Student: The target is 4-amino-4-deoxychorismate lyase from Cytophagales: MSQLIETIRVQKGEFYHLSYHEQRMQRVWKGLFNISPPWSLQEVLSKTSVPLNGLYKCRLTYDTKVKDVAFEPYEPRRVGSLKMIYNDTISYDHKFKDRTVLNELFSQRGDKDDVLIIKNKLVTDTSYANILFRKGSEWFTPSSCLLQGTTRQRLIDEKKIKVEEISVDMITSFESFRIINSMLLDEAPEITVGHIIN

The starting minibinder has 79 residues: QELTFKEIAELLKEVKKRFKKLYKKVKDKKQKEQIKKVIERLEEILEQIKKGSYDDPKELSMRYELVLELLKLFEKENN

A model of the two together, with the target as the first chain:
């Protein structure tokens, strides 16, 4: 069943960065159908019973309609190490509910916390996050990402990160990395690149 | 279970044919313009398949399922 997902941070009853989630849903519909969805994210969410306390993941499942809105208590996974995995045929340019291809790559992580996917010698994403790399006081993100994450786009718009083509050979020229997504925002720990293992 | 690029292209052509039939029947100006845009996207996808621009037929199979659901929605609204 081909359905799409938005994952939205909810903390103390507040949805985070809804405009970026709306923009991504509009981009997805434009890419798939060349039209805009007939519903708005804010209208759909206004009809939900939002958990008022704590940190939650709001998972919105949709295709031509919003099919489900679910809230799950969220506890961040610790990611301190990445296994490089090469895959030149992967395609994941929309956030599908079916994560089979990403889960298969994740299963190849061995004793590391996640994978770093390398496609055609270019750095892309982890199994569930975009990645940033630091050199000096500047942060860079791969132009070859698999998924255009909402936090990635927000940080670009805020001029906090720069988009670069990052080949696998360039990883050691950076000092550290940080993973980003809609739940972690830009708050995940900074980890030295020596924890990205070939 | 897994479809080839050729099989998906044939399925997309059938969806396009049904959208074109619907385009002729729909009276609402806004819906008519939306259907036209969907047809244009389908033509683009079919051309890209012909050029070999896609790496994985599974992604195209997912696109087919989604556009078929959209077709069913428009058909229901106009019957």
């Amino acid at each position: 069943m081909s359905q799409l997902i938005e994952t939205i941070r909810v903390q103390k009853g507040e949805f985070y960065h809804l405009s970026y989630h709306e923009q991504r849903m509009q981009r997805v519909w434009k890419g798939l159908f060349n039209i805009s969805p007939p519903w708005s994210l804010q209208e759909v969410l206004s009809k939900t019973s939002v958990p008022l306390n704590g940190l939650y993941k709001c998972r919105l499942t949709y295709d031509t309609k919003v099919k489900d809105v679910a809230f799950e208590p969220y506890e961040p996974r610790r990611v301190g190490s990445l296994k490089m995995i090469y895959n030149d045929t992967i395609s994941y340019d929309h956030k599908f509910k079916d994560r089979t291809v990403l889960n298969e790559l994740f299963s190849q992580r061995g004793d590391k916390d996640d994978v770093l996917i390398i496609k055609n010698k270019l750095v892309t994403d982890t199994s569930y996050a975009n990645i940033l790399f630091r050199k000096g006081s500047e942060w860079f993100t791969p132009s070859s990402c698999l998924l255009q994450g909402t936090t990635r786009q927000r940080l670009i718009d805020e001029k906090k990160i720069k988009v670069e083509e990052i080949s696998v050979d360039m990883i050691t020229s950076f000092e550290s990395f940080r993973i980003i997504n809609s739940m972690l925002l830009d708050e995940a720990p900074e980890i030295t690149v020596g924890h990205i293992i070939n | 279970q897994e479809l080839t690029f050729k099989e998906i292209a044939e399925l997309l052509k059938e969806v396009k044919k049904r959208f074109k039939k619907l385009y002729k029947k729909v009276k609402d100006k806004k819906q008519k313009e939306q259907i036209k845009k969907v047809i244009e996207r389908l033509e683009e996808i079919l051309e890209q398949i012909k050029k070999g621009s896609y790496d994985d037929p599974k992604e195209l199979s997912m696109r087919y399922e989604l556009v078929l659901e959209l077709l069913k929605l428009f058909e229901k609204e106009n019957n």

Where does it sit?

Tutor: Its second and third helices cover the target's hydrophobic Trp29, Leu32, Phe33 and Ile35 and reach neighbouring loops. All structures and binding changes here are computed predictions, not observations.

Student: Each round builds on the best design so far, the reference. Is binding preserved with Glu69→Gly + Leu70→Phe?

Tutor: No, predicted binding falls sharply. In the reference, both third-helix residues touch target Thr64, and Leu70 also meets target Trp29 and Phe33. The variant has no reliable placement; phenylalanine may crowd the patch, or glycine loosen the helix.

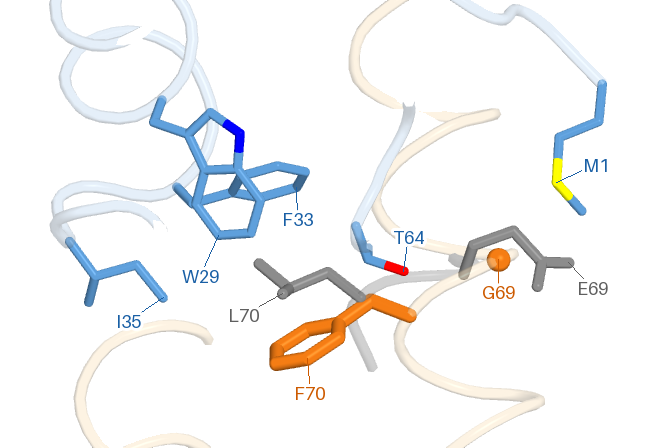
Glu69→Gly + Leu70→Phe near target Trp29, Phe33 and Thr64, with old side chains gray, new ones orange and target residues blue. Here and below, any dashes link polar atoms that lie close in one sampled model; only those that persist from model to model count as bonds in the text.

Student: Does Arg41→Trp + Glu59→Ala lose affinity?

Tutor: Yes, predicted affinity drops greatly, leaving the pose uncertain. Arg41, on the binder's second helix, hydrogen-bonds to the backbone of target Lys30 and Gly31, which tryptophan probably cannot reproduce.

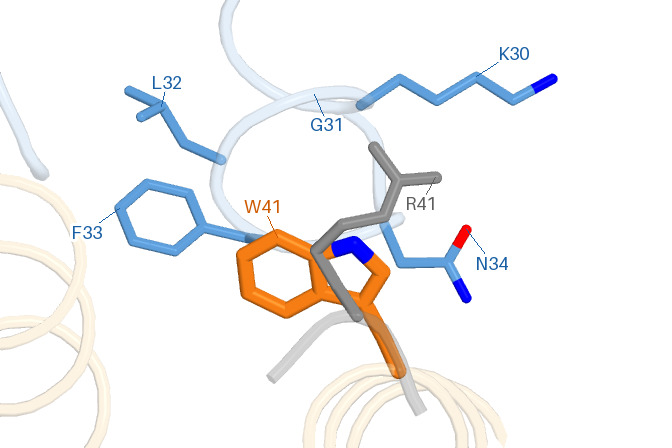
Arg41→Trp near target Lys30, Gly31 and Phe33.

Student: Would I regret ordering Leu70→Ser + Leu73→Ile?

Tutor: Probably; modelled binding is far worse, with no dependable pose. Binder Leu73 only grazes the target, so I suspect the small, polar serine, which would leave target Trp29 and Phe33 less covered.

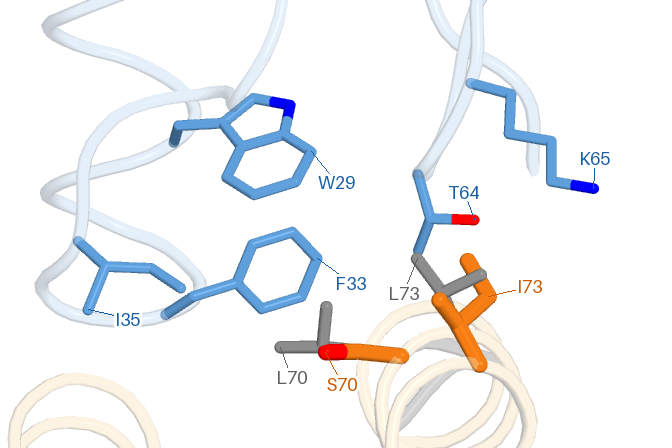
Leu70→Ser + Leu73→Ile, overlaid on the reference pose near target Trp29, Phe33 and Thr64.

Student: Is Val38→Thr + Leu42→Ile + Glu59→Tyr + Arg63→Lys a gain, a loss or neutral?

Tutor: A large predicted loss. Tyr59 adds contacts with target Ser91, Asp93 and Phe96, but Thr38 trades packing against target Phe33 and Ile35 for a hydrogen bond, and Lys63 lacks arginine's bonds to target Gly31 and His94. Position 42 has no steady contact. No single change can be blamed.

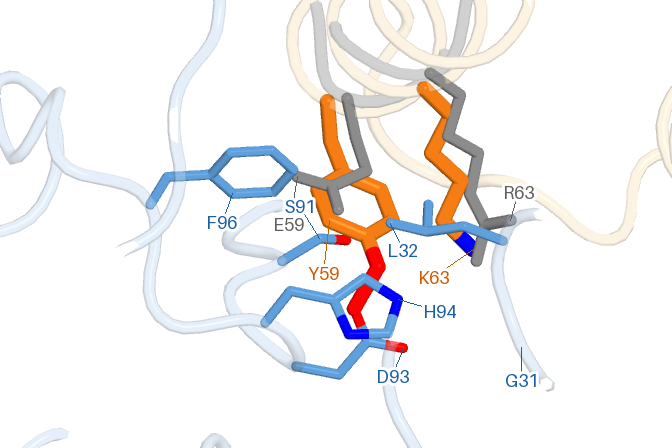
Glu59→Tyr + Arg63→Lys near target Asp93, His94 and Phe96.

Student: Your verdict on Gln34→Lys + Glu65→Asp: tighter, looser or the same?

Tutor: About the same, as modelled, so the reference stays. Lys34 still rests against target Ile35. The shorter Asp65 loses the hydrogen bonds to target Ser2, suggesting they are dispensable here.

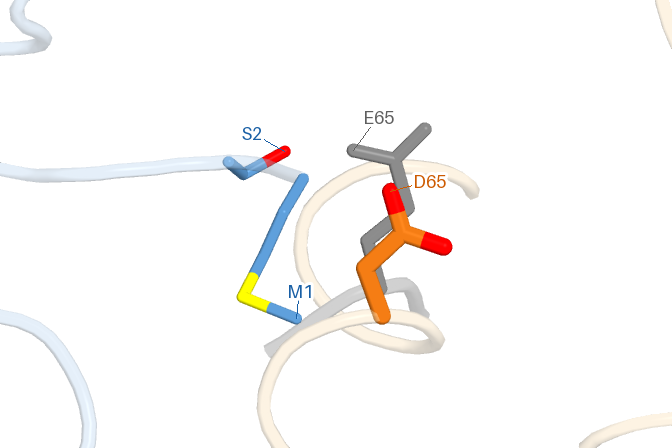
Glu65→Asp near target Met1 and Ser2.

Student: Does Val67→Ile + Leu73→Asp bind more tightly or more loosely?

Tutor: More tightly, by prediction, and it becomes the reference. Ile67 keeps valine's contact with target Phe33. Where leucine made little contact, Asp73 hydrogen-bonds to target Thr64 and forms a salt bridge with target Lys65, so a carboxylate seems to suit this polar edge. Binder Arg63 also gains a bridge to target Asp93 while losing its bond to Gly31.

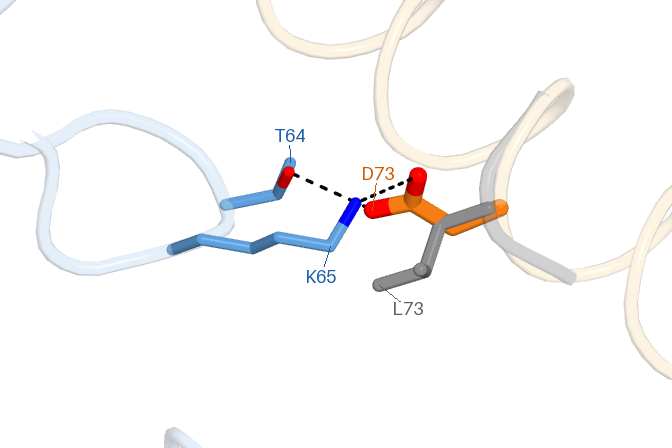
Leu73→Asp near target Thr64 and Lys65.

Student: Is binding preserved with Asp55→Thr + Lys58→Arg?

Tutor: Preserved and improved in the prediction; both carry forward. In the binder's loop, Thr55 gives up a salt bridge with target Lys119 and bonds to the backbone of target Thr89. Arg58 moves its salt bridge from target Asp98 to Glu104 and touches target Val101. Either exchange could account for the gain.

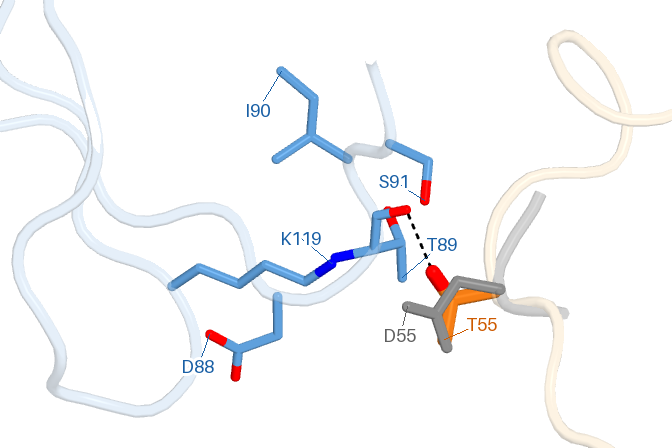
Asp55→Thr near target Thr89 and Lys119.

Student: Does Glu59→Asn + Ser61→Gly + Arg63→Lys + Glu69→Val lose affinity?

Tutor: No, it gains predicted affinity and becomes the reference. The old glutamates lie near target Asp93 and Asp63, so neutral replacements plausibly relieve repulsion. Asn59 hydrogen-bonds to target Ser91 and Asp93, Val69 touches target Thr64, and Lys63 keeps the bridge to Asp93. Position 61 has no lasting target contact.

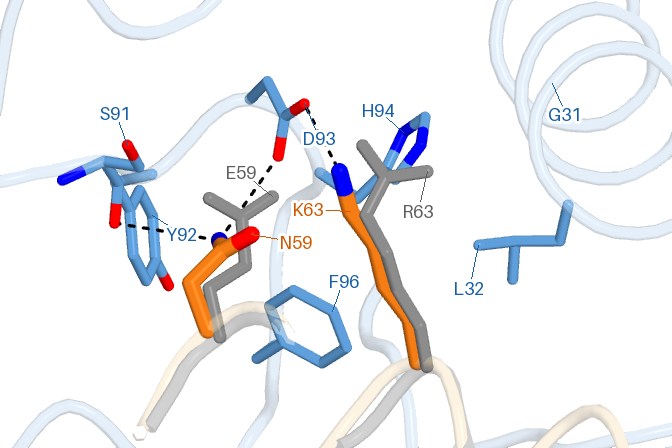
Glu59→Asn + Arg63→Lys near target Leu32, Ser91 and Asp93.

Student: Would I regret ordering Leu66→Met + Asp73→Pro?

Tutor: Probably; computed binding is much worse, without a trustworthy pose. Binder Leu66 nestles among target Leu4, Leu32, Phe33 and Phe96, where methionine may fit poorly. Proline removes the charge paired with target Lys65 and may distort the helix.

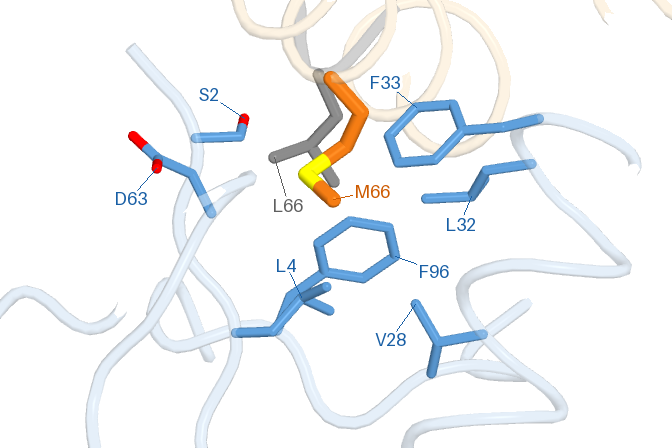
Leu66→Met, overlaid on the reference pose near target Leu4, Leu32, Phe33 and Phe96.

Student: Gain, loss or neutral for Arg41→Gly + Lys63→Tyr?

Tutor: A large computed loss. Gly41 loses arginine's bonds to the backbone of target Lys30 and Gly31. Tyr63 bonds to the backbone of target Leu32 but cannot form the salt bridge with target Asp93. Both losses may contribute.

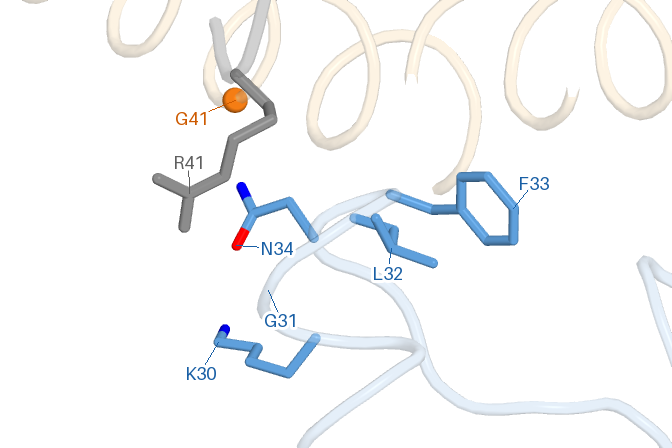
Arg41→Gly near target Lys30, Gly31 and Asn34.

Student: Tighter, looser or the same with Gln34→Val + Lys63→Leu + Val69→Thr + Phe74→Leu?

Tutor: Far looser, as predicted. Leucine at 63 cannot pair with target Asp93, and binder positions 34 and 74 both normally touch target Ile35. With the new pose uncertain, the cause stays open.

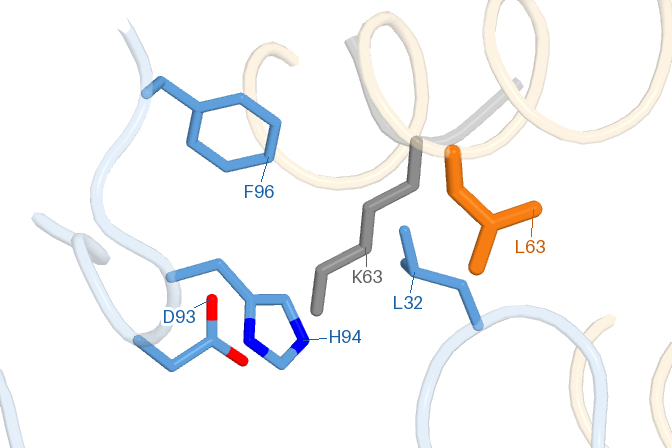
Lys63→Leu, overlaid on the reference pose near target Leu32 and Asp93.

Student: Does Glu65→Asn + Asp73→Gly bind more tightly or more loosely than the reference?

Tutor: Much more loosely in the model, and the binder shifts. Asn65 loses the bonds to target Ser2, and Gly73 those to target Thr64 and Lys65. Since losing the Ser2 bonds is tolerated in an earlier round, glycine is the likelier cause.

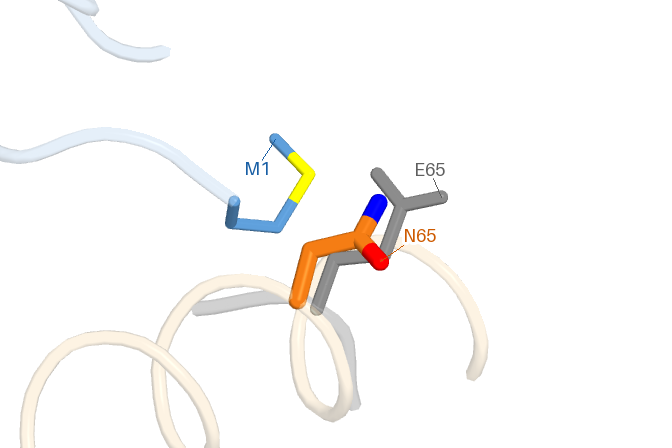
Glu65→Asn near target Met1, with the old binder overlaid on the new pose.

Student: Is binding preserved with Gln34→Tyr + Met62→Glu?

Tutor: No, expected binding is greatly reduced, and no clear pose emerges. Binder Met62 lies against target Ser2, Phe96 and Asp98, so glutamate may sacrifice packing and repel that aspartate. Tyrosine might also crowd target Ile35.

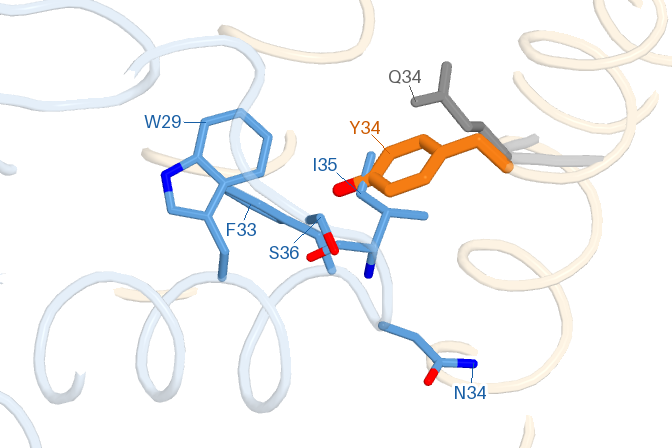
Gln34→Tyr, overlaid on the reference pose near target Asn34 and Ile35.

Student: Does Lys63→Glu + Leu66→Ile lose affinity?

Tutor: Yes, much predicted affinity is lost. Glu63 loses the salt bridge and probably repels target Asp93, while Ile66 no longer reaches target Leu4 or Asp63. Binder Asn59 also loses its hydrogen bonds to the target.

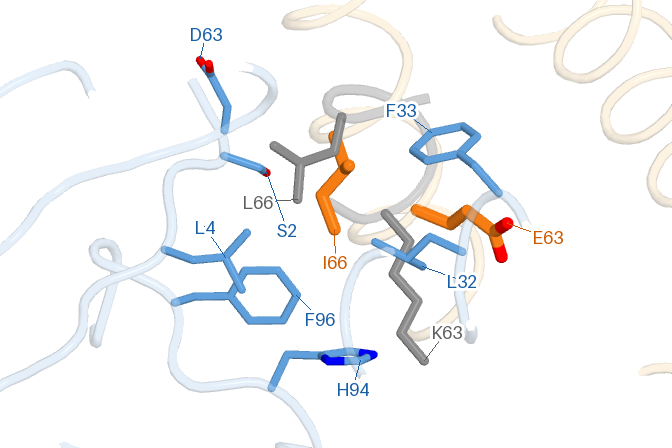
Lys63→Glu + Leu66→Ile near target Leu4, Leu32 and Phe96.

Student: Would I regret ordering Lys37→Arg + Glu65→Asp + Asp73→Gly + Phe74→Arg?

Tutor: Probably; predicted binding is far worse and the placement unreliable. Gly73 again removes the partner of target Lys65, and Arg74 puts a charge where phenylalanine meets target Ile35. Either could hurt, though the four changes cannot be separated.

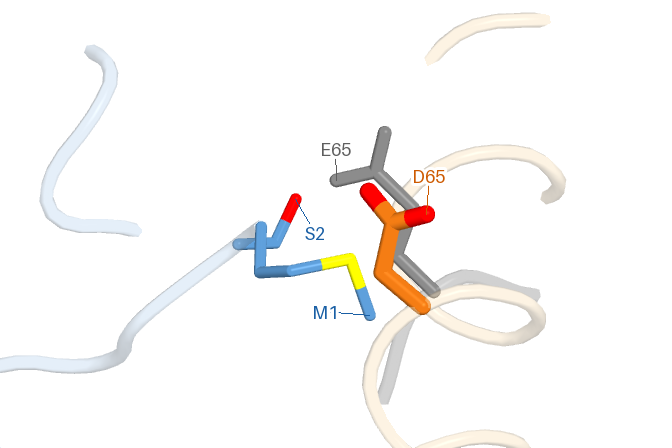
Glu65→Asp, overlaid on the reference pose near target Met1 and Ser2.

Student: How would you label Gln34→Ala + Asn59→Gln + Leu70→Val + Phe74→Leu: gain, loss or neutral?

Tutor: A large modelled loss, with no convincing pose. Three side chains around target Trp29, Phe33 and Ile35 shrink, plausibly thinning the packing, while glutamine may be too long to keep Asn59's bonds.

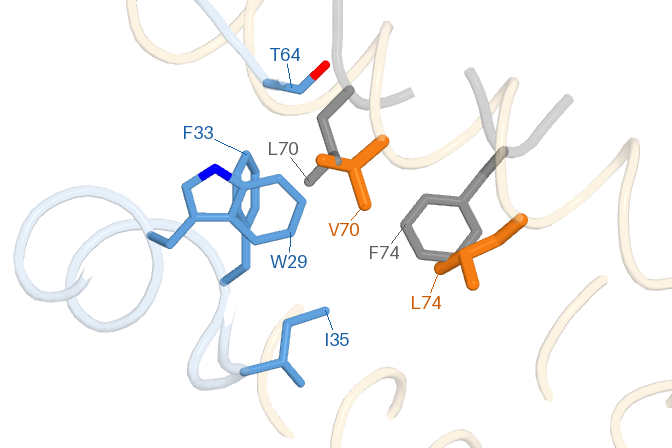
Leu70→Val + Phe74→Leu near target Trp29, Phe33 and Ile35.

Student: Your verdict on Gln34→Leu + Lys37→Ala + Arg41→Ile + Ile67→Leu?

Tutor: Much looser, by prediction, with the pose unresolved. Isoleucine's side chain cannot supply Arg41's hydrogen bonds, and alanine probably loses Lys37's packing against target Asn34 and Ile35, although the other changes may contribute.

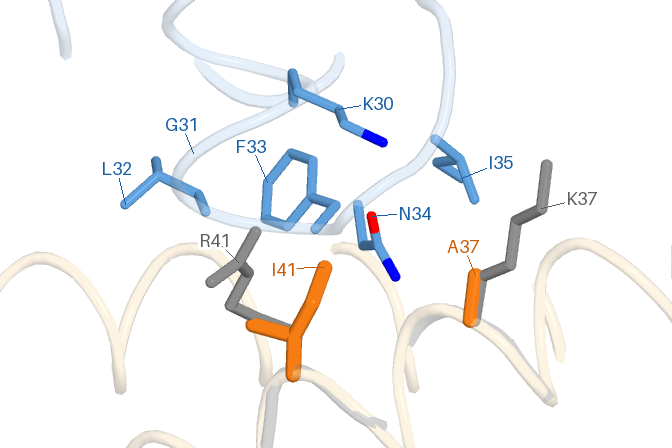
Lys37→Ala + Arg41→Ile, overlaid on the reference pose near target Lys30, Gly31 and Asn34.

Student: Which design is best overall?

Tutor: The one carrying Asp55→Thr + Lys58→Arg + Glu59→Asn + Ser61→Gly + Arg63→Lys + Val67→Ile + Glu69→Val + Leu73→Asp. It is predicted to bind far better than the start, with a confidently modelled interface: QELTFKEIAELLKEVKKRFKKLYKKVKDKKQKEQIKKVIERLEEILEQIKKGSYTDPRNLGMKYELILVLLKDFEKENN

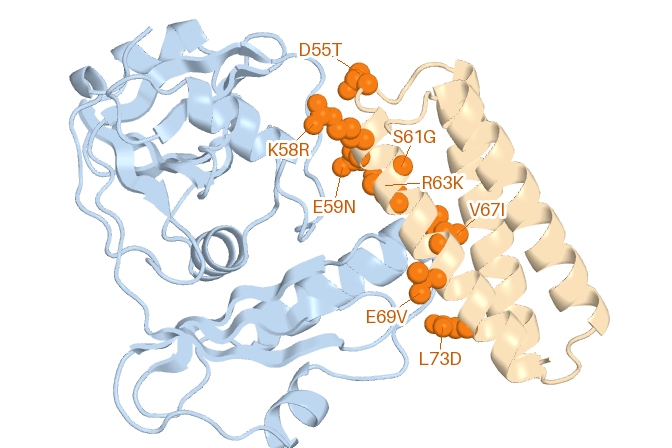
The final complex, with the target pale blue, the binder pale orange and side chains that differ from the start as orange spheres.

Student: What does this target want from a binder?

Tutor: The predictions favor a hydrophobic centre: binder Met62, Leu66, Ile67, Leu70 and Phe74 covering target Trp29, Leu32, Phe33, Ile35 and Phe96.

Around it, they favor matched polar partners. Binder Arg41 and Thr55 bond to the target's backbone, and neutral Asn59 to target Ser91 and Asp93. Binder Arg58, a positive residue at 63 and Asp73 pair with target Glu104, Asp93 and Lys65, respectively.

Because the changes come in groups, each preference is an inference. Still, the predictions argue against acids at binder positions 59, 62, 63 and 69, which lie near target aspartates, against replacing Arg41 or Asp73, and against reshaping the leucines at 66 and 70.